Biochemist: A phenylalanine sits midway along the strand where this minibinder meets ferredoxin-NADP reductase from Oenococcus oeni.

The target sequence is: MDNEIFDIAIIGAGPAGLFAQFYAGLRELKTALIEATPRIGGQITALYPEKTILDVAGFLGISGRDLVNELKLQTDLVDSKTFLNSEVTNLKKIASHFEIEINHHASFLAKSVIIASGNGSFSPRKIDVPGSSEAEQSGMLTYLLPGLSEVADKDFAVVGGGNTAVDYAVELIDHDCHVSLIHRRDNFRAMESSVTKLKNSRRTNFLTPMKITGLSPKKEKLEIELQSVPDGAVKRVSVDRLIGGFGFTASSRTINQWEEFPEQFNQGFLTNEAQMTSIAGIFAIGDASIYPGKSDLIATAFGEAPTAINQAVNYFDPDRGGPQHSTSLNKKEVFKHDRIKSRYNS

The starting binder is: SPEELIEEEIRMAEEQGVKVVIIVVIRDNGKDKEYYYLVWSPEELRLILELLWELLEWENPEEVLIVVRAESPELAREILERLREILRELGFRNVRIETRGNEITLRAER

Structure prediction before any mutation:
Amino acid sequence: MDNEIFDIAIIGAGPAGLFAQFYAGLRELKTALIEATPRIGGQITALYPEKTILDVAGFLGISGRDLVNELKLQTDLVDSKTFLNSEVTNLKKIASHFEIEINHHASFLAKSVIIASGNGSFSPRKIDVPGSSEAEQSGMLTYLLPGLSEVADKDFAVVGGGNTAVDYAVELIDHDCHVSLIHRRDNFRAMESSVTKLKNSRRTNFLTPMKITGLSPKKEKLEIELQSVPDGAVKRVSVDRLIGGFGFTASSRTINQWEEFPEQFNQGFLTNEAQMTSIAGIFAIGDASIYPGKSDLIATAFGEAPTAINQAVNYFDPDRGGPQHSTSLNKKEVFKHDRIKSRYNS
Amino acid sequence: SPEELIEEEIRMAEEQGVKVVIIVVIRDNGKDKEYYYLVWSPEELRLILELLWELLEWENPEEVLIVVRAESPELAREILERLREILRELGFRNVRIETRGNEITLRAER
Repeated sequence: MDNEIFDIAIIGAGPAGLFAQFYAGLRELKTALIEATPRIGGQITALYPEKTILDVAGFLGISGRDLVNELKLQTDLVDSKTFLNSEVTNLKKIASHFEIEINHHASFLAKSVIIASGNGSFSPRKIDVPGSSEAEQSGMLTYLLPGLSEVADKDFAVVGGGNTAVDYAVELIDHDCHVSLIHRRDNFRAMESSVTKLKNSRRTNFLTPMKITGLSPKKEKLEIELQSVPDGAVKRVSVDRLIGGFGFTASSRTINQWEEFPEQFNQGFLTNEAQMTSIAGIFAIGDASIYPGKSDLIATAFGEAPTAINQAVNYFDPDRGGPQHSTSLNKKEVFKHDRIKSRYNS
Repeated sequence: SPEELIEEEIRMAEEQGVKVVIIVVIRDNGKDKEYYYLVWSPEELRLILELLWELLEWENPEEVLIVVRAESPELAREILERLREILRELGFRNVRIETRGNEITLRAER
């Protein structure tokens, strides 16, 4: 028997789930945030981190990356437990609790559940430019390293600015390939020793700051159209293979295999005004929920999260009393937090 | 203690067949942020360690505690060597390491 039973299991670490984790922390609840992918931030940070979002209240436009950074700053105020690379593969009622099965093997117990996004399998972030589908179908565009026994003296391009791209490039030059490393900035977010190794290799060609604007598979080579970020000048290079090194995201769900499977409509869980699903003690927020008049907006999800948290408390601990205003909760621990004082007292 | 709570979470995960568990604890102003990476296939380790680098860069903590429990002591030591490199490159100093069979605990400070 586990002596750590969570008050709430929150499934999905997109913006809705992250805000729910923070709000539950303000209520001093013991929560588990469970995310199928190895990364927080959900689809926005995985696919479109630089896109400006115009309709999040309180911001005159904010990128997906910056929005997740702001949510991270909120979680600095509370205790939190986040389980990554953890797909919920079954949900089952046991006595007065829910058993949440992770990756077909591990289990957690929780008094209530909030579904805050889909569970998924691991999938690479894809390049989406003219010709990318054809390049991928031809095998000239991939997202993983090939078998390395067959690559010597081939010309590769690798696109990306993080450790995934830099690690791919290092492996390829270590196997006697020529590598063009493409990134929209001159600086890489990668281990300095690896970047230095690439800079010192005569097999590496840095194509920065540049972005890919098109791909054209030819009979034996892939033609890559590049655009210089500062001045828009167009350049073309020809390589044997292009490898996308942008990292990975969630792409699938196993929810329909759950023993406790709430009623759905159009891939969303039907909820009432308390955000409760057809199963008592299971709630849904954000894109996982559907109800009459629902708008699928981050702003809507931010309103749904406190409702779901407070109604979950009413479900498992009805004698606990209602939420305090956040200003009442701020005076003890929050004002010890110098980053918050510095950010909001200027 | 946070170490005792982390040990219980690791023990529970191991009883259920997890191949590698990596726990990152970041303490800031008396609050703990805990990240658990449950790795069911050691072949995923390269990506998980890369994303751990991204997490640590993003959190930019003054202090971090990392606990690794692996399927074998050899795998745990391999993960340790990669973690030491990550921490050094991110500017952490005063790295203290405790090894107990399949489990490694790293404490690092800037």

What surrounds that residue, target F83?

Structural biologist: The binder's second strand pairs with target S80, T82 and L84, and its first two helices lie alongside. All structures and binding outcomes here come from calculation rather than experiment. Each design makes replacements in the template, the best binder so far.

Biochemist: What does W40I do?

Structural biologist: Binder W40, in a loop, rests against target N103 and H105. Predicted affinity is about unchanged, so the template stays. The pose shifts and isoleucine keeps only N103, while binder K19 reaches H105, perhaps compensating.

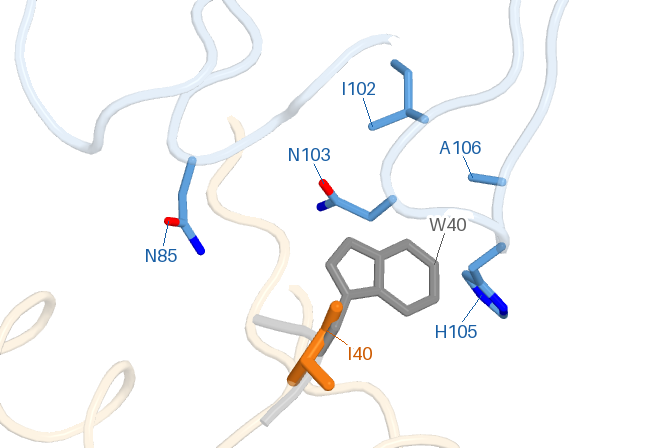
W40I, with the old side chain gray, the new one orange, and target N85, I102, N103, H105 and A106 blue. The close-ups each come from a single predicted structure, whose polar contacts are dashed; only those that persist from model to model count as bonds in the text.

Biochemist: And E34T?

Structural biologist: E34, on the binder's second strand, pairs its backbone with target S80 and T82 and leans on K81. The design ranks far worse and has no reliable pose. Threonine could make the same backbone bonds, so the long acidic side chain beside K81 probably matters.

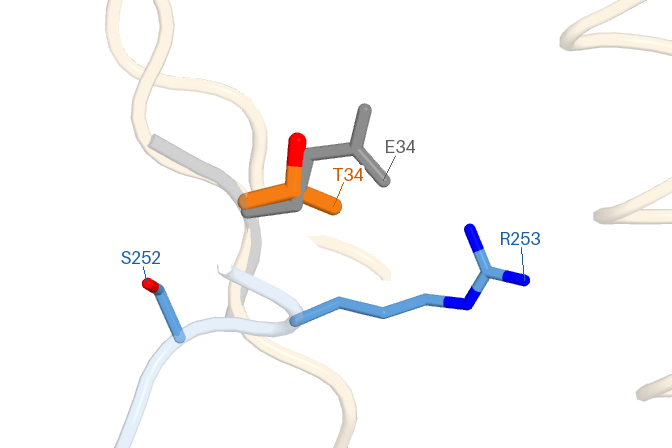
E34T, with the old binder overlaid on the new pose, beside target S252 and R253.

Biochemist: What about W40S?

Structural biologist: This again removes the ring against target N103 and H105. Predicted binding is far weaker, and the binder's placement becomes uncertain. Since isoleucine is tolerated, serine may offer too little packing without a good polar contact in return.

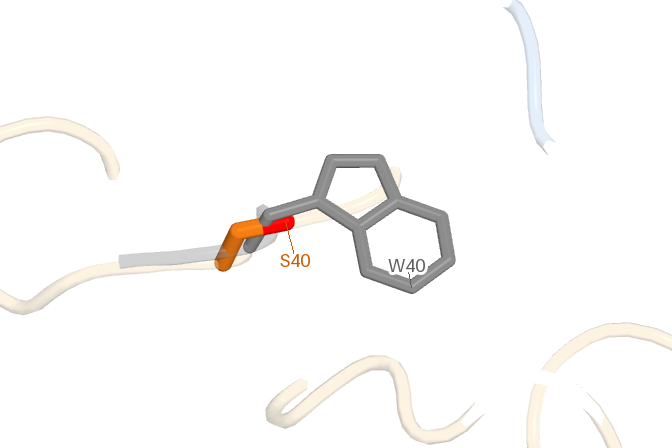
W40S, with the old binder overlaid on the new pose and no target residue near enough to draw.

Biochemist: And W40D?

Structural biologist: The same tryptophan contacts are at stake. This design ranks slightly better and becomes the template. Aspartate hydrogen-bonds to target N103 and H105, suggesting that a carboxylate can substitute for packing where serine's hydroxyl cannot. Contacts also appear elsewhere, including binder L38 against target I102.

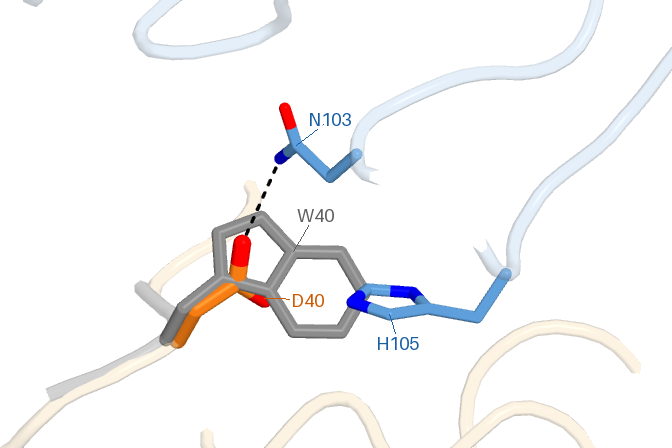
W40D, with the old binder overlaid on the new pose, beside target N103 and H105.

Biochemist: How does K33L fare?

Structural biologist: Binder K33, on the pairing strand, hydrogen-bonds to target T75 and the K72 backbone, and forms a salt bridge with D76. Predicted affinity falls sharply. No dependable pose emerges, plausibly because leucine's side chain can make none of those polar interactions.

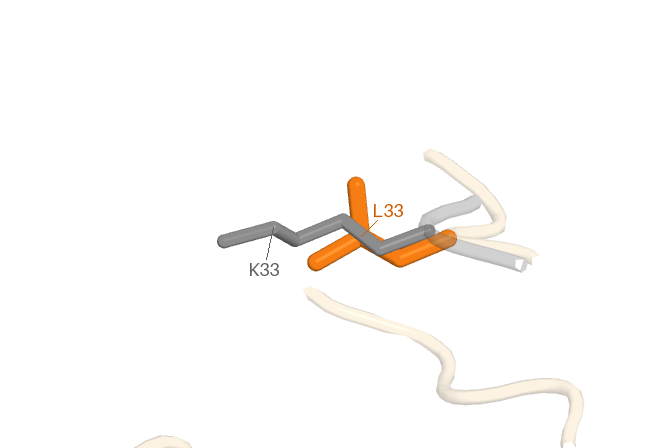
K33L, with the old binder overlaid on the new pose and no target residue within drawing range.

Biochemist: What of E9Y with K33Y?

Structural biologist: E9, in the binder's first helix, has no consistent partner, while K33 holds target K72, T75 and D76. The pair is strongly disfavored by the calculation, leaving the pose unresolved. Losing the lysine would fit the K33L result, but E9Y may contribute.

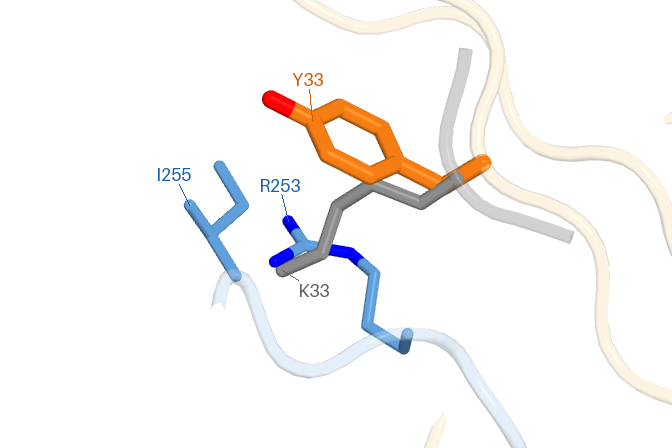
K33Y, with the old binder overlaid on the new pose, beside target R253 and I255.

Biochemist: And L38Q with W53T?

Structural biologist: Binder L38, on the pairing strand, bonds through its backbone to target L84 and N85 and touches I102. W53, in the binder's second helix, lies against target S149 and E150. This ranks far worse, with no trustworthy placement. Both replacements remove hydrophobic bulk, which might harm the interface or the binder's fold.

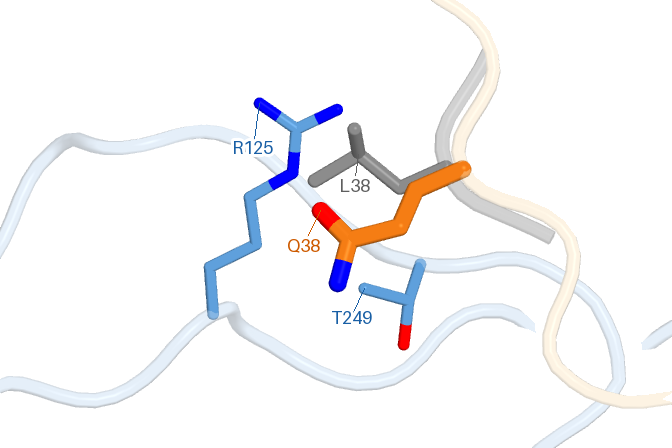
L38Q, with the old binder overlaid on the new pose, beside target R125 and T249.

Biochemist: What happens with E9F?

Structural biologist: The glutamate has no steady hold on the target. Predicted affinity rises, and this becomes the template. Phenylalanine settles against target M1 and F83, probably covering nonpolar surface that suits a charged side chain poorly.

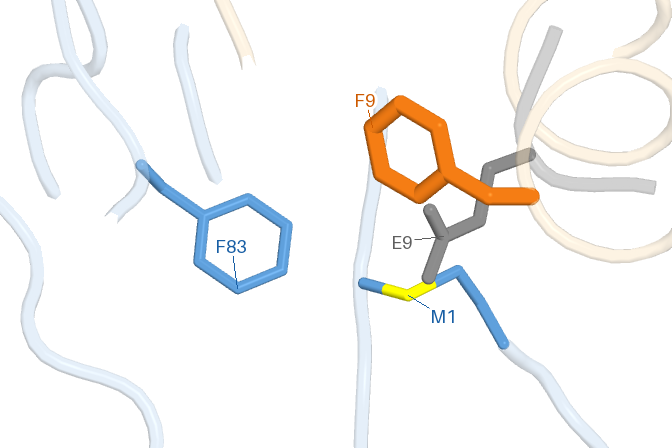
E9F beside target M1 and F83.

Biochemist: How about K31L with E43Q?

Structural biologist: Binder K31, on the pairing strand, contacts target L77 and V78, while E43, in the binder's second helix, contacts target Q137. The ranking hardly moves, and neither replacement is kept. Leucine retains the lysine's packing, suggesting that charge is dispensable there, and glutamine only grazes Q137.

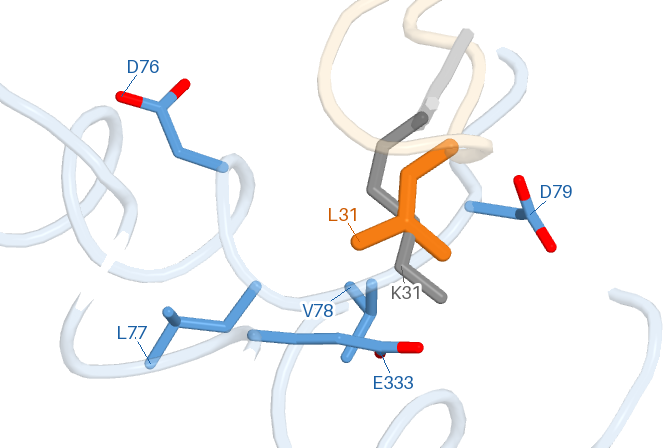
K31L beside target D76, L77, V78, D79 and E333.

Biochemist: And M12K with Y36F?

Structural biologist: M12, in the binder's first helix, touches target M1 and A106. Binder Y36 pairs with target T82 and L84 and rests on F83. Predicted binding is much the same, so the template stands. Lysine just brushes target S107. Phenylalanine preserves the tyrosine's contacts and adds target K81, so the hydroxyl seems unnecessary.

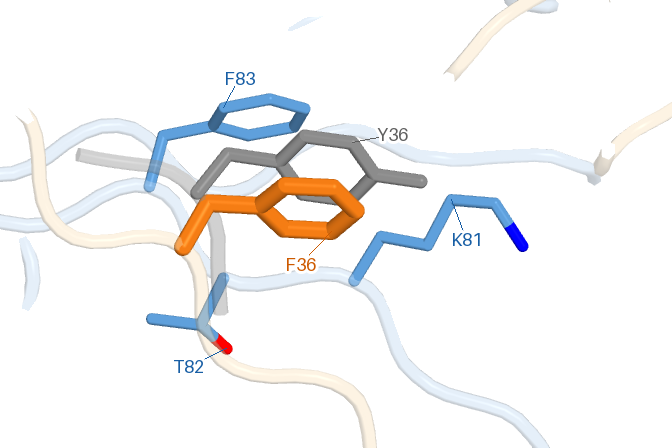
Y36F beside target K81, T82 and F83.

Biochemist: What do M12R and D28K do together?

Structural biologist: M12 still touches target M1 and A106. D28, on the binder's first strand, hydrogen-bonds to target H337 but sits near the similarly charged D76. Predicted binding is far stronger, and both replacements enter the template. K28 forms a salt bridge with target D76, R12 scarcely reaches target A106, and binder P2, L5 and I6 gain packing. Turning repulsion into attraction is a plausible reason, but no design separates the two replacements.

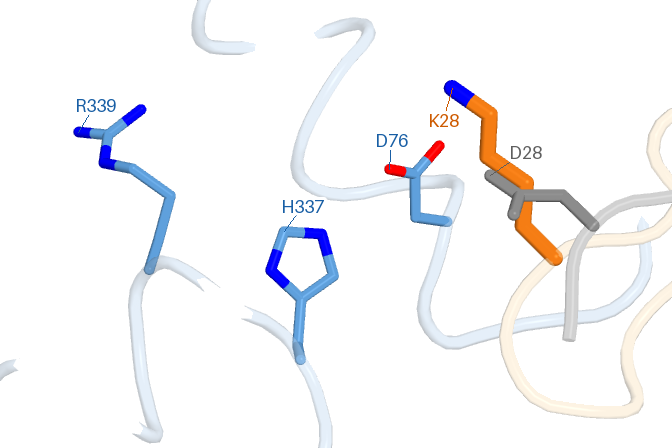
D28K beside target D76, H337 and R339.

Biochemist: And L38M?

Structural biologist: In this template, L38 makes backbone bonds to target L84 and N85. The replacement is disfavored by the calculation and dropped. Methionine reaches target I102, A106 and F108, but the L84 pairing disappears, along with some first-helix contacts. The longer side chain may gain its packing by displacing the strand and helix.

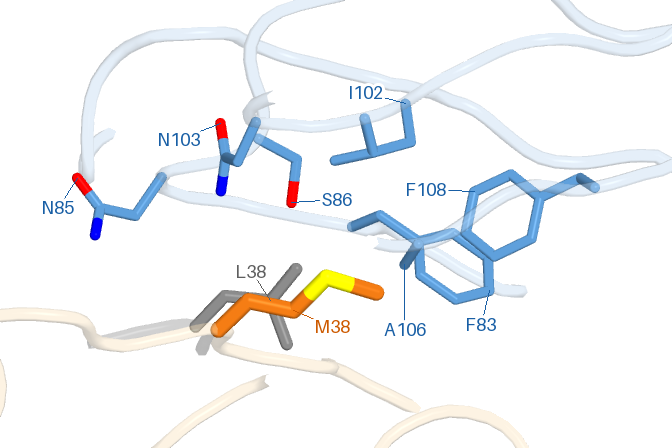
L38M among target F83, N85, I102, A106 and F108.

Biochemist: What about L47W with E57Q?

Structural biologist: Both lie in the binder's second helix, where L47 touches target P38 and E57 hydrogen-bonds to target S149. Predicted affinity stays roughly level, and the template is retained. Tryptophan meets target T142, L145 and P146 instead, while glutamine loses the hydrogen bond. Gains and losses may cancel.

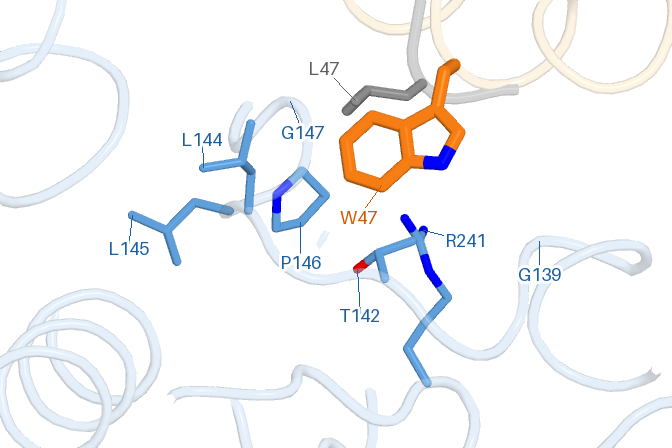
L47W near target T142, L144, L145, P146 and R241.

Biochemist: And S1H with Y36I?

Structural biologist: The binder's terminal S1 skims target E4, while Y36 pairs with target T82 and L84 and covers F83. This ranks about the same and is not carried forward. Histidine makes only glancing contact, and isoleucine keeps both pairing and packing, so position 36 apparently needs no aromatic ring.

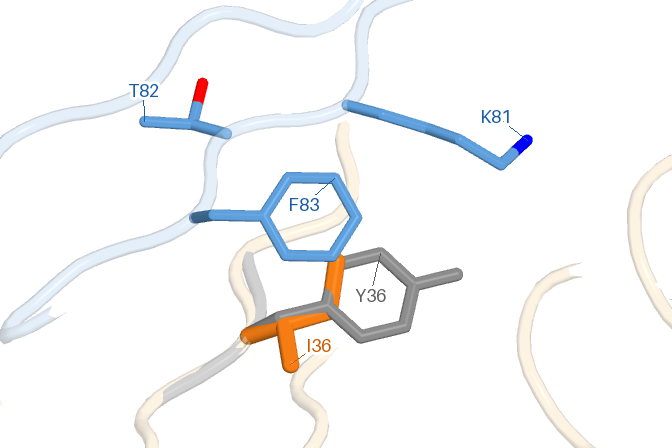
Y36I beside target K81, T82 and F83.

Biochemist: Which design ranks best overall?

Structural biologist: The one carrying E9F, M12R, D28K and W40D. It ranks far better than the start, and its interface is predicted with confidence.

Its sequence is: SPEELIEEFIRRAEEQGVKVVIIVVIRKNGKDKEYYYLVDSPEELRLILELLWELLEWENPEEVLIVVRAESPELAREILERLREILRELGFRNVRIETRGNEITLRAER

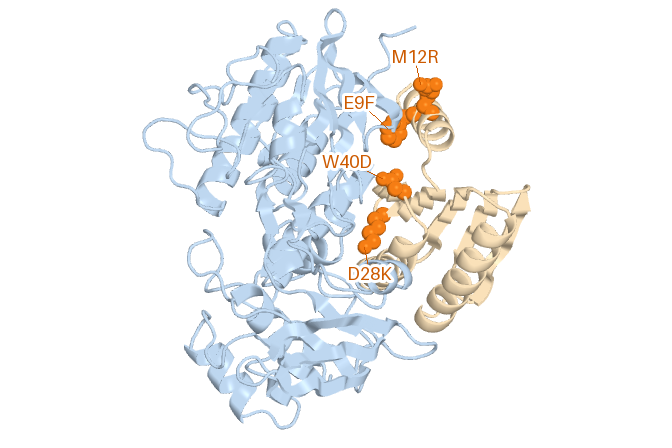
The whole final complex, with the target pale blue, the binder pale orange, and side chains that differ from the start as orange spheres.

Biochemist: So what does this target want from a binder?

Structural biologist: The predictions favor a binder strand, positions 32 to 38, paired along target S80 to L84, with lysine at 33 facing target T75 and D76 and glutamate at 34 beside target K81. They favor phenylalanine at binder position 9 against target F83 and, at least alongside R12, lysine at 28 near target D76. Binder position 40 does slightly better with aspartate bonding to target H105 than with tryptophan, while 36 appears to accept various hydrophobic side chains.

They disfavor serine at 40, threonine at 34, uncharged replacements at 33, and the polar pair L38Q and W53T. Leucine is preferred to methionine at 38, where extra packing comes with lost strand pairing.